Designing a minibinder against a GYD domain-containing protein

The target is a GYD domain-containing protein from Planctomycetota, and the sequence used here may represent a single domain of it.

Target sequence: MVRYLVLLKFTDQGIRNVADSIDRATAFRKAARDKGAEVEAHFWTLGAYDGVFILRAPDEATAAGLVLGLGHTASVSTNMLRAFDEAEFEEVLGHAT

The 90-residue starting minibinder: GDDEIEQTKVKSVVGGIPVVPNAFAIPLASESAFRAVVRRVQRIIRRKKAKGYALVEMNASADEDAGILSINIRFNARPDAEADNDDDDQ

Folding the sequences together gives this model.
């Protein structure tokens, strides 16, 4: 399993259709589960971004396919970042500091 | 820094070898072209993973007026990554 943090910005279309945003998030959770992935957390945000979610997926290709699918409707732009919890990040450090 | 035989873990932490991002632009209105690009991105990711690379970032920027989705993907090399000069195929 790999974890990604996904930052979202609404496009002009996404703002016009913002009332659909909760239903889009629900549909995405279902699509993620159908591919063996899970949305661990999701927040709508103010400021520089309009939302953030944490995605766990069986592999990188599955995560990429799911997140690209969000962009197809032209309602959001995304930035997906490889993320680590504390235990995973200790492994990334790999060496005593 | 010690140049011990076990420095492979440090390469991963120090950020590995940066790879030039793969950039794509596709029409949003064409369902078949969209799906084809998604499959192409997934193939690239699988090939890179097989060579010891990790997907660290993907940006997907929608431009409604232009009707395109601009995609950039970025990888880092893990300690045991094979040399990868994008155009080489072995």
């Amino acid at each position: 399993m790999v974890r990604y943090l996904v930052l979202l910005k609404f496009t002009d279309q996404g703002i016009r259709n913002v009332a659909d945003s909760i239903d889009r998030a629900t549909a995405f959770r279902k699509a993620a589960r159908d591919k063996g992935a899970e949305v661990e957390a999701h927040f709508w945000t103010l400021g520089a971004y309009d939302g953030v979610f944490i995605l766990r997926a069986p592999d990188e290709a599955t995560a990429a396919g799911l997140v690209l699918g969000l962009g197809h409707t032209a309602s959001v732009s995304t930035n997906m970042l490889r993320a680590f919890d504390e235990a995973e990040f200790e492994e990334v450090l790999g060496h005593a500091t | 820094g010690d140049d011990e035989i076990e420095q492979t873990k440090v390469k991963s932490v120090v950020g590995g070898i940066p790879v030039v991002p793969n950039a794509f632009a596709i029409p949003l209105a064409s369902e078949s072209a969209f799906r084809a690009v998604v499959r192409r991105v997934q193939r690239i990711i699988r090939r890179k993973k097989a060579k010891g690379y990790a997907l660290v970032e993907m940006n997907a920027s929608a431009d409604e007026d232009a009707g395109i989705l601009s995609i950039n993907i970025r990888f880092n090399a893990r300690p045991d990554a094979e040399a990868d000069n994008d155009d080489d195929d072995q």

The site combines a target helix, running from about Glu60 to Thr73, with the target strand from Ser77 to Arg82. The binder's third strand pairs with that strand, while its first helix lies against the target helix. Nothing here is measured: all structures and outcomes are computed.

Each variant is made from, and compared with, the working design, meaning the best one so far. Replacements are always in the binder, and residues belong to the binder unless marked as the target's.

1. Would Met58Glu be expected to hurt the binder's grip on the target? Result: No, it is predicted to improve it. In the third strand, Met58 rests against target Ala64, Val67, Leu68 and Met80. Glutamate keeps all but the Val67 contact and preserves the backbone hydrogen bond to target Met80. The contacts do not explain why a charged residue does better in this nonpolar patch. Glu58 enters the working design.

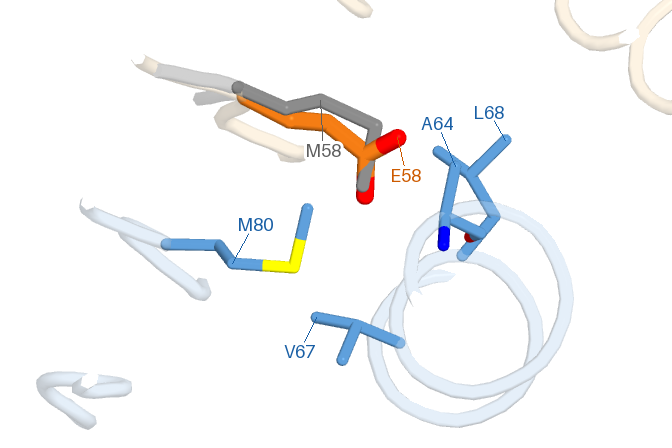
Met58Glu, with the old side chain in gray, the new one in orange, and target Ala64, Val67, Leu68 and Met80 in blue. Here and below, any dashes link polar atoms that lie close in one sampled model; a bond that most other predictions lack is treated as absent in the text.

2. Is Glu64Arg a predicted gain, a loss, or neutral for binding? Result: Neutral. This loop residue touches target Gln13 either way. Glutamate forms a salt bridge with target Arg16 but sits near the negative target Asp12, whereas arginine brings its positive charge close to that same Arg16. Losing the bridge may be offset by escaping the acidic neighbour. Glu64 stays.

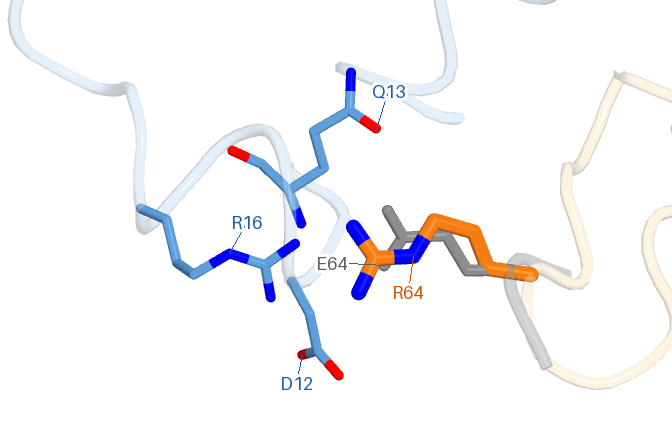
Glu64Arg beside target Asp12, Gln13 and Arg16.

3. Any predicted binding penalty from Glu31Ser? Result: None, and no bonus either. Glu31, in the first helix, only grazes target His72 in the working design, and serine makes no lasting contact. There is apparently little to lose here, and the replacement is not kept.

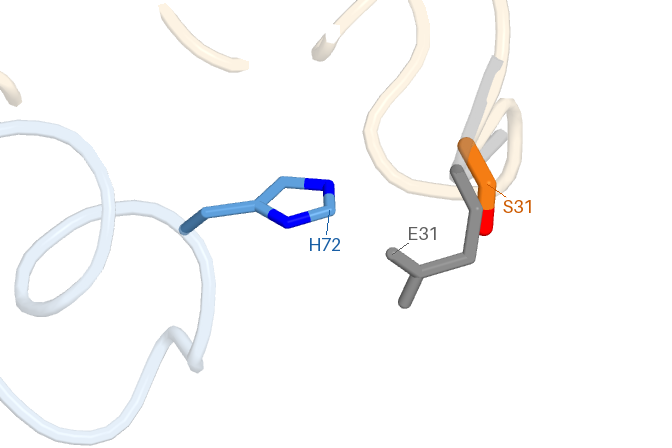
Glu31Ser near target His72.

4. Would Leu55Gly/Glu57Val/Glu58Trp loosen the modelled grip? Result: Yes, it is predicted to weaken binding greatly. These third-strand positions normally meet target Tyr4 and Glu60 (Leu55), target Asn79 and Leu81 (Glu57), and the nonpolar patch (Glu58). The variant cannot be placed reliably on the target, so its contacts are unknown. Glycine may destabilize the strand and tryptophan may crowd the patch, but their effects cannot be separated. None is retained.

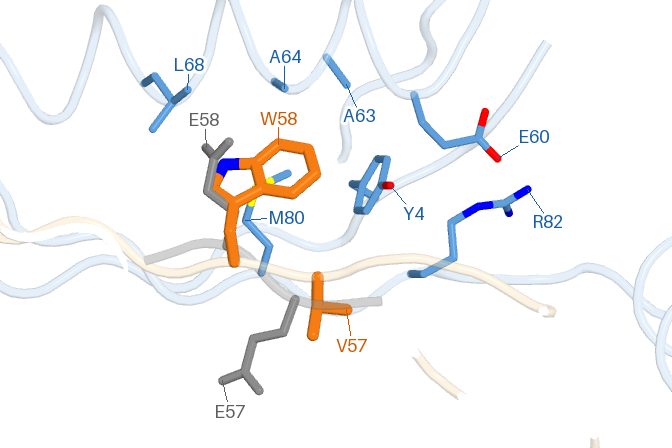
Glu57Val/Glu58Trp with target residues including Ala64, Leu68, Met80 and Arg82.

5. Does Glu58His count as gain, loss, or neutral? Result: A large predicted loss. Histidine still touches target Leu68 and Met80 but leaves target Ala64, and the Leu55 backbone loses its hydrogen bonds to target Tyr4 and Glu60. A new salt bridge from Lys49 to target Glu60 does not compensate. The rigid ring probably fits poorly and shifts the strand. Glu58 remains.

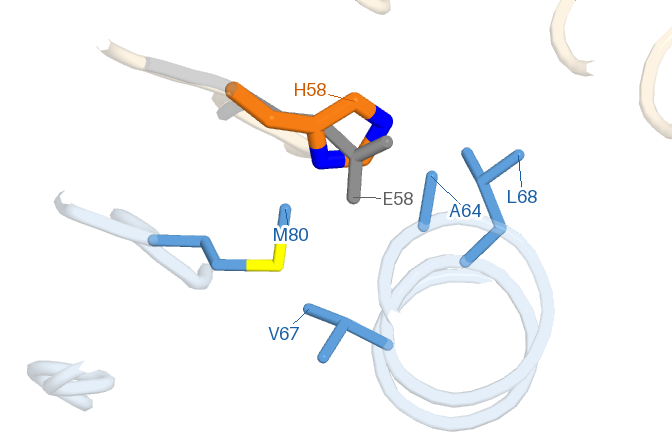
Glu58His among target Ala64, Val67, Leu68 and Met80.

6. Any binding penalty from Glu31Leu/Arg78Met? Result: None is predicted, nor any benefit. Leucine brushes target His72 as lightly as glutamate does, and loop position 78 has no persistent contact with either side chain. Extra hydrophobicity seems to achieve little where it finds nothing to pack against. The working design is unchanged.

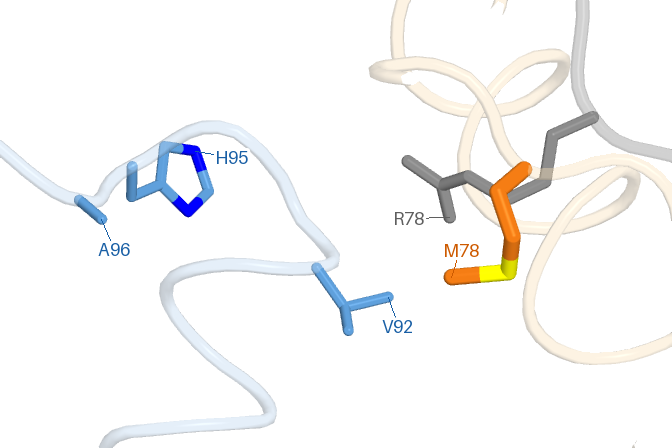
Arg78Met with target Val92, His95 and Ala96.

7. Would Leu28Pro/Glu58Arg hurt the binder's hold? Result: Yes, predicted binding is far weaker. Beforehand, Leu28 in a loop touches target Ala74, and Glu58 occupies the nonpolar patch. Afterwards, the modelled arrangement is too uncertain to interpret. Arginine may be too long for the patch, or proline may distort the loop. Both are discarded.

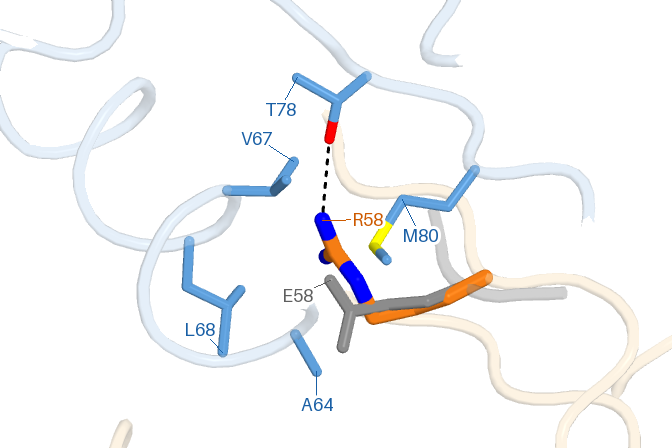
Glu58Arg with target Ala64, Val67, Leu68, Thr78 and Met80.

8. Which label fits Ile45Leu: gain, loss, or neutral? Result: A predicted loss. From the first helix, Ile45 lies against target Glu60 and Ala61, but leucine reaches only the former. Since the two side chains have the same size and similar hydrophobicity, the position of the branch probably matters. Ile45 stays.

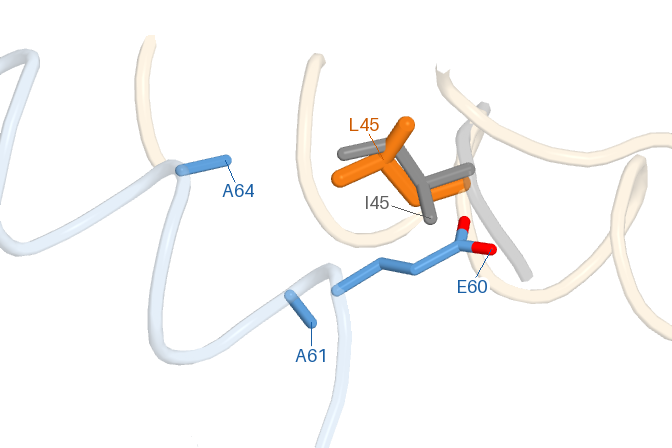
Ile45Leu facing target Glu60, Ala61 and Ala64.

9. Is there a binding cost to Phe34Thr/Glu58Tyr? Result: Yes, a heavy one is predicted. Phe34, in the first helix, covers target Leu68, Gly69 and His72, of which the smaller threonine keeps only His72. Tyr58 exchanges target Ala64 for Val67, and the Leu55 backbone loses its bonds to target Tyr4 and Glu60, as happens with His58. That again suggests a ring disturbs the strand, though either replacement could contribute. Neither is kept.

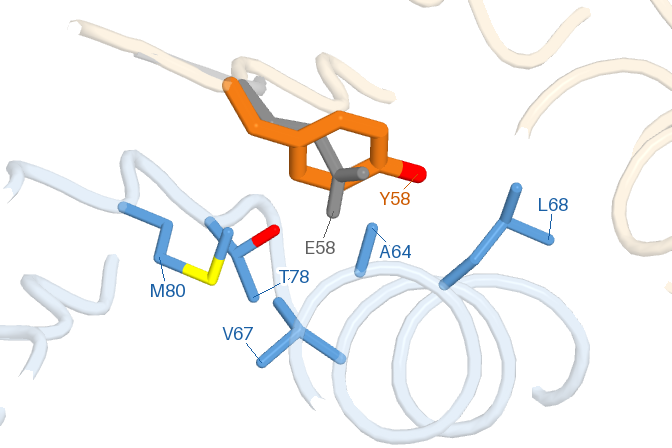
Glu58Tyr among target Ala64, Val67, Leu68, Thr78 and Met80.

10. Would Ile45Leu/Val56Asp/Glu57Asn weaken the grip? Result: Yes, the computed weakening is large. Leu45 touches target Ala61 but not target Glu60. In the third strand, Asp56 loses the backbone pairing with target Arg82, while Asn57 keeps a hydrogen bond to target Asn79, adds one to the target Met80 backbone and leaves target Leu81. Aspartate favors strands much less than valine does, which may compound the known cost of Leu45. The variant is dropped.

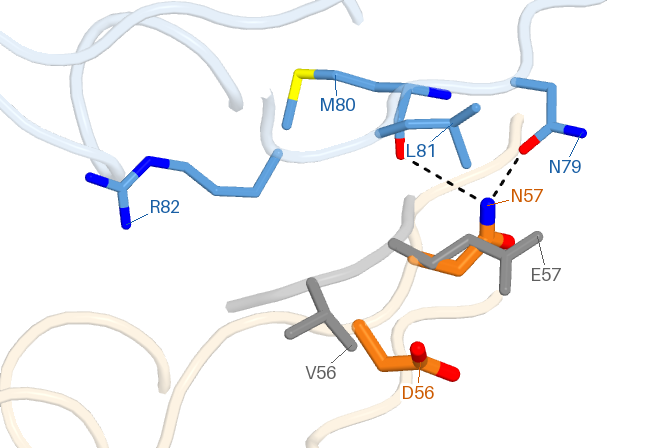
Val56Asp/Glu57Asn alongside target Asn79, Met80, Leu81 and Arg82.

11. Is Glu57Gln/Ala60Arg a gain, a loss, or neutral? Result: A loss in predicted binding. Gln57 preserves the contacts with target Asn79 and Leu81. Further along the strand, Arg60 stays paired with target Thr78 and adds hydrogen bonds to the backbone of target Leu68, Gly71 and Val76. However, Glu64 no longer packs against target Gln13, nor Leu69 against target His72. Accommodating a large charged group may cost more than the new bonds return. Neither replacement goes forward.

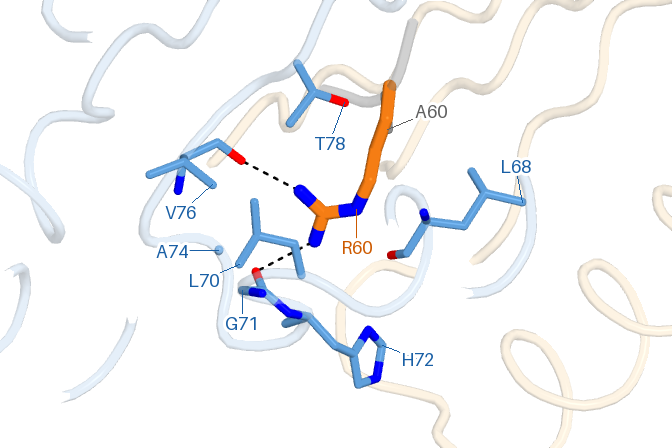
Ala60Arg with target residues including Leu68, Gly71, Val76 and Thr78.

12. Any binding penalty from Lys49His/Leu69Tyr? Result: None; the prediction is a bonus. In the fourth strand, Leu69 touches only target His72. Tyrosine lies against target Gly71 and His72 and hydrogen-bonds to the backbone of target Leu68 and His72. A flat ring with a hydroxyl plausibly suits a helix surface left open by glycine. In the first helix, His49 just reaches target Glu60, where lysine has no regular contact. The contacts point toward tyrosine, but this variant cannot apportion the credit. Both join the working design.

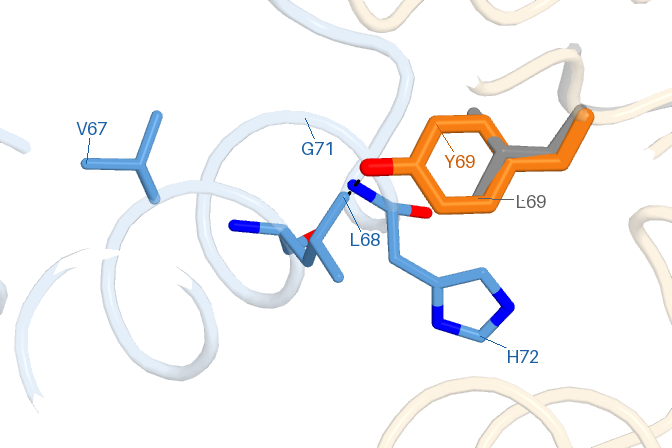
Leu69Tyr beside target Val67, Leu68, Gly71 and His72.

13. Would Leu55Arg/Glu57Trp hurt the binder's grip? Result: Yes, binding is expected to be much weaker. In the working design, Leu55 leans on target Glu60 and bonds through its backbone to target Tyr4 and Glu60, while Glu57 touches target Leu81. No dependable placement emerges for the variant, so crowding of the paired strands by bulky side chains is only a guess. Both are rejected.

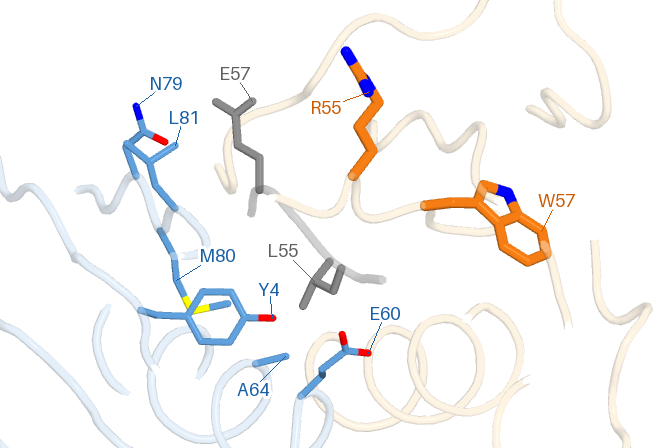
Leu55Arg/Glu57Trp overlaid on the working design's pose, with target residues including Tyr4, Glu60, Asn79 and Leu81.

14. How should Pro21Glu/Glu58Met/Glu64Arg be labelled: gain, loss, or neutral? Result: A predicted gain. Met58 recovers the contact with target Val67. Arg64 gives up the salt bridge to target Arg16 but hydrogen-bonds to target Gln13, and position 21, in the second strand, has no sustained contact before or after. Methionine suits a nonpolar patch, yet glutamate beats it in variant 1, and Arg64 alone is neutral in variant 2. The gain may therefore depend on Glu21, the combination or the changed background. All three are carried forward.

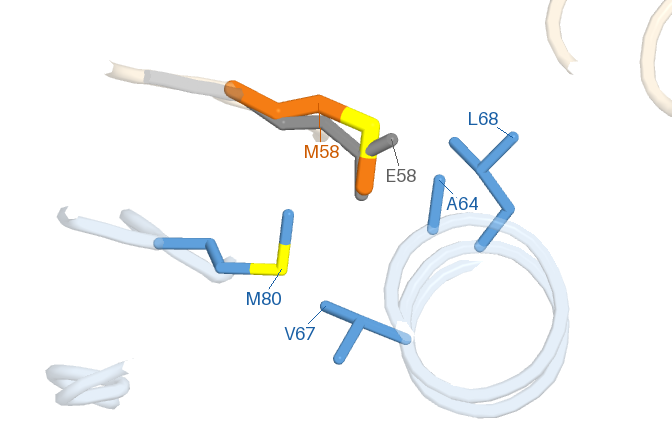
Glu58Met among target Ala64, Val67, Leu68 and Met80.

15. Any penalty from Ile45His/Met58Ile/Ser61Asn? Result: Yes, a large one in modelled binding. His45 hydrogen-bonds to target Glu60 but leaves target Ala61, and Ile58 loses target Val67 and Leu68. In the third strand, Asn61 turns a faint contact with target Ser77 into a hydrogen bond. The added polar bonds apparently cannot replace the lost packing, although no single replacement can be blamed. The working design stands.

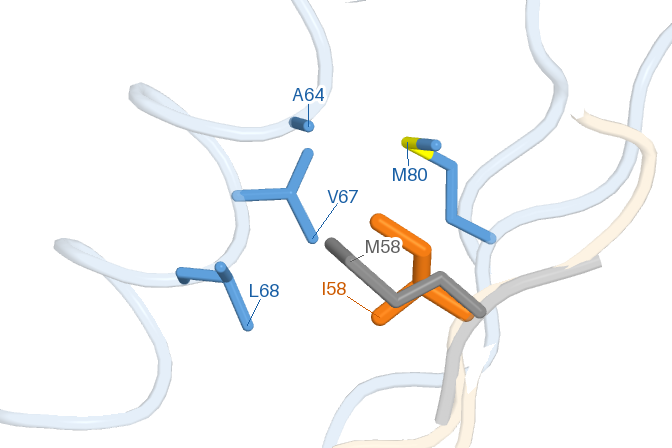
Met58Ile with target Ala64, Val67, Leu68 and Met80.

16. Would Ala60Leu/Ala62Arg/Ile71Met loosen the binder's hold? Result: Yes, weaker binding is predicted. In the third strand, Leu60 adds packing against target Leu68 and Gly71, and Arg62 bonds to target Gln13 while still touching target Ala74. In the fourth, Met71 meets target Leu68 just as isoleucine does. Meanwhile, Arg64 loses its bond to target Gln13, Leu28 its backbone bond to target His72, and Phe34 its contact with target Gly69. The larger side chains may simply displace existing interactions. They are not adopted.

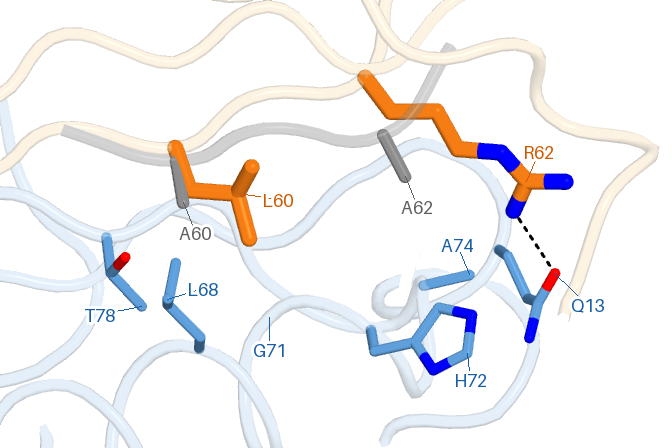
Ala60Leu/Ala62Arg with target residues including Gln13, Leu68, Gly71 and Ala74.

17. Is Phe34Thr/Val56His a gain, a loss, or neutral for binding? Result: A computed loss. Thr34 again keeps target His72 while giving up target Leu68 and Gly69, and Tyr69 loses its bond to the target His72 backbone. His56 maintains the strand pairing with target Arg82. Removal of the phenyl ring looks the likelier cause, though it is not tested alone. Phe34 and Val56 stay.

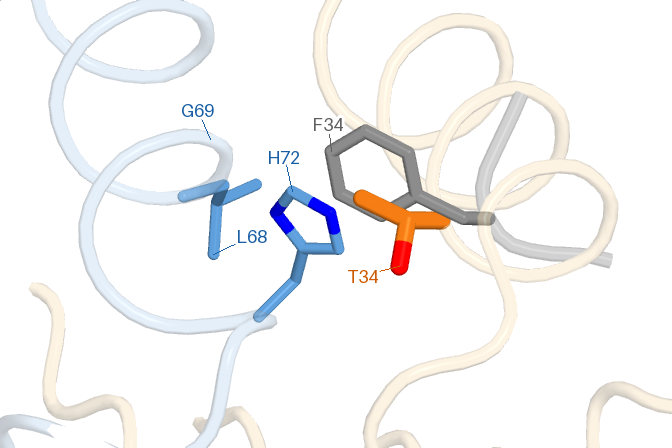
Phe34Thr facing target Leu68, Gly69 and His72.

18. Any binding penalty from Tyr69Leu? Result: Yes, a penalty is predicted. Leucine only skims target Gly71 and His72 and lacks tyrosine's hydrogen bonds to the target backbone. Leu28 also loses its bond to target His72, and Phe34 its contact with target Gly69. This reversal isolates position 69 and supports a real contribution from tyrosine to the prediction for variant 12. Tyr69 is retained.

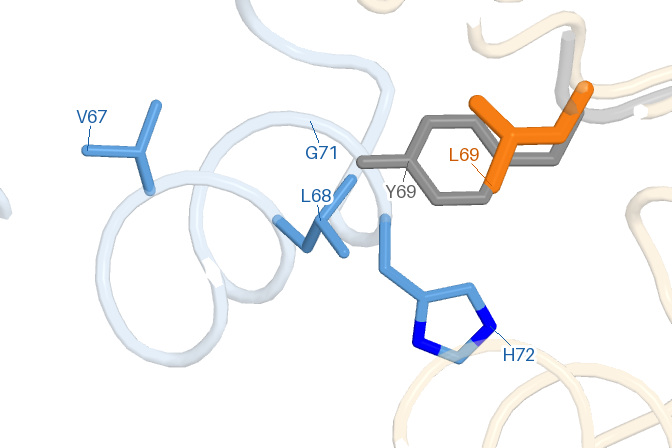
Tyr69Leu beside target Val67, Leu68, Gly71 and His72.

The best design overall is variant 14, which differs from the start by Pro21Glu/Lys49His/Glu64Arg/Leu69Tyr, position 58 having returned to methionine. It is predicted to bind far better than the starting design, and its interface is modelled with confidence.

Final sequence: GDDEIEQTKVKSVVGGIPVVENAFAIPLASESAFRAVVRRVQRIIRRKHAKGYALVEMNASADRDAGIYSINIRFNARPDAEADNDDDDQ

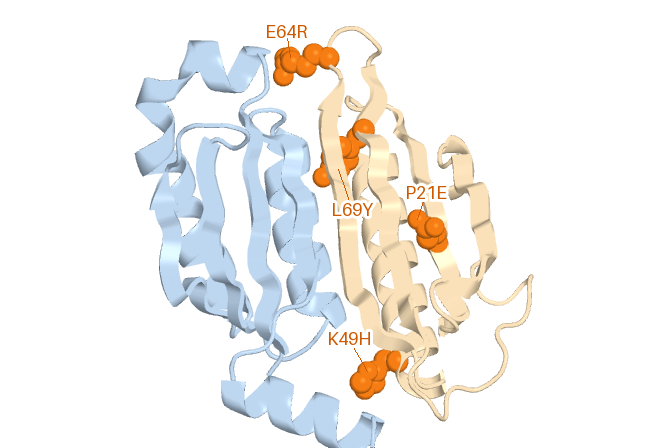
The whole final complex, with the target in pale blue, the binder in pale orange and the side chains that differ from the start as orange spheres.

The predictions favor a binder whose third strand pairs, through the backbone of positions 56, 58 and 60, with target Arg82, Met80 and Thr78, while the Leu55 backbone holds target Tyr4 and Glu60. Position 58 does best with a flexible, medium-length side chain, either methionine or glutamate. Histidine there is strongly disfavored, as is every combination containing tryptophan, tyrosine, arginine or isoleucine at that position. Small alanines at 60 and 62 and the original Leu55, Val56 and Glu57 appear safest, although that evidence comes from combined replacements.

On the target helix, the favored design surrounds target Leu68 with nonpolar Phe34, Val38, Val41, Met58 and Ile71. The predictions prefer isoleucine to leucine at 45, against target Glu60 and Ala61, and tyrosine to leucine at 69, over target Gly71 and His72. Positions 31 and 78 tolerate the changes tried, and 64 accepts either charge. They argue against bulky or strand-disfavoring residues along the paired strand, and against adding hydrogen bonds at the expense of existing packing.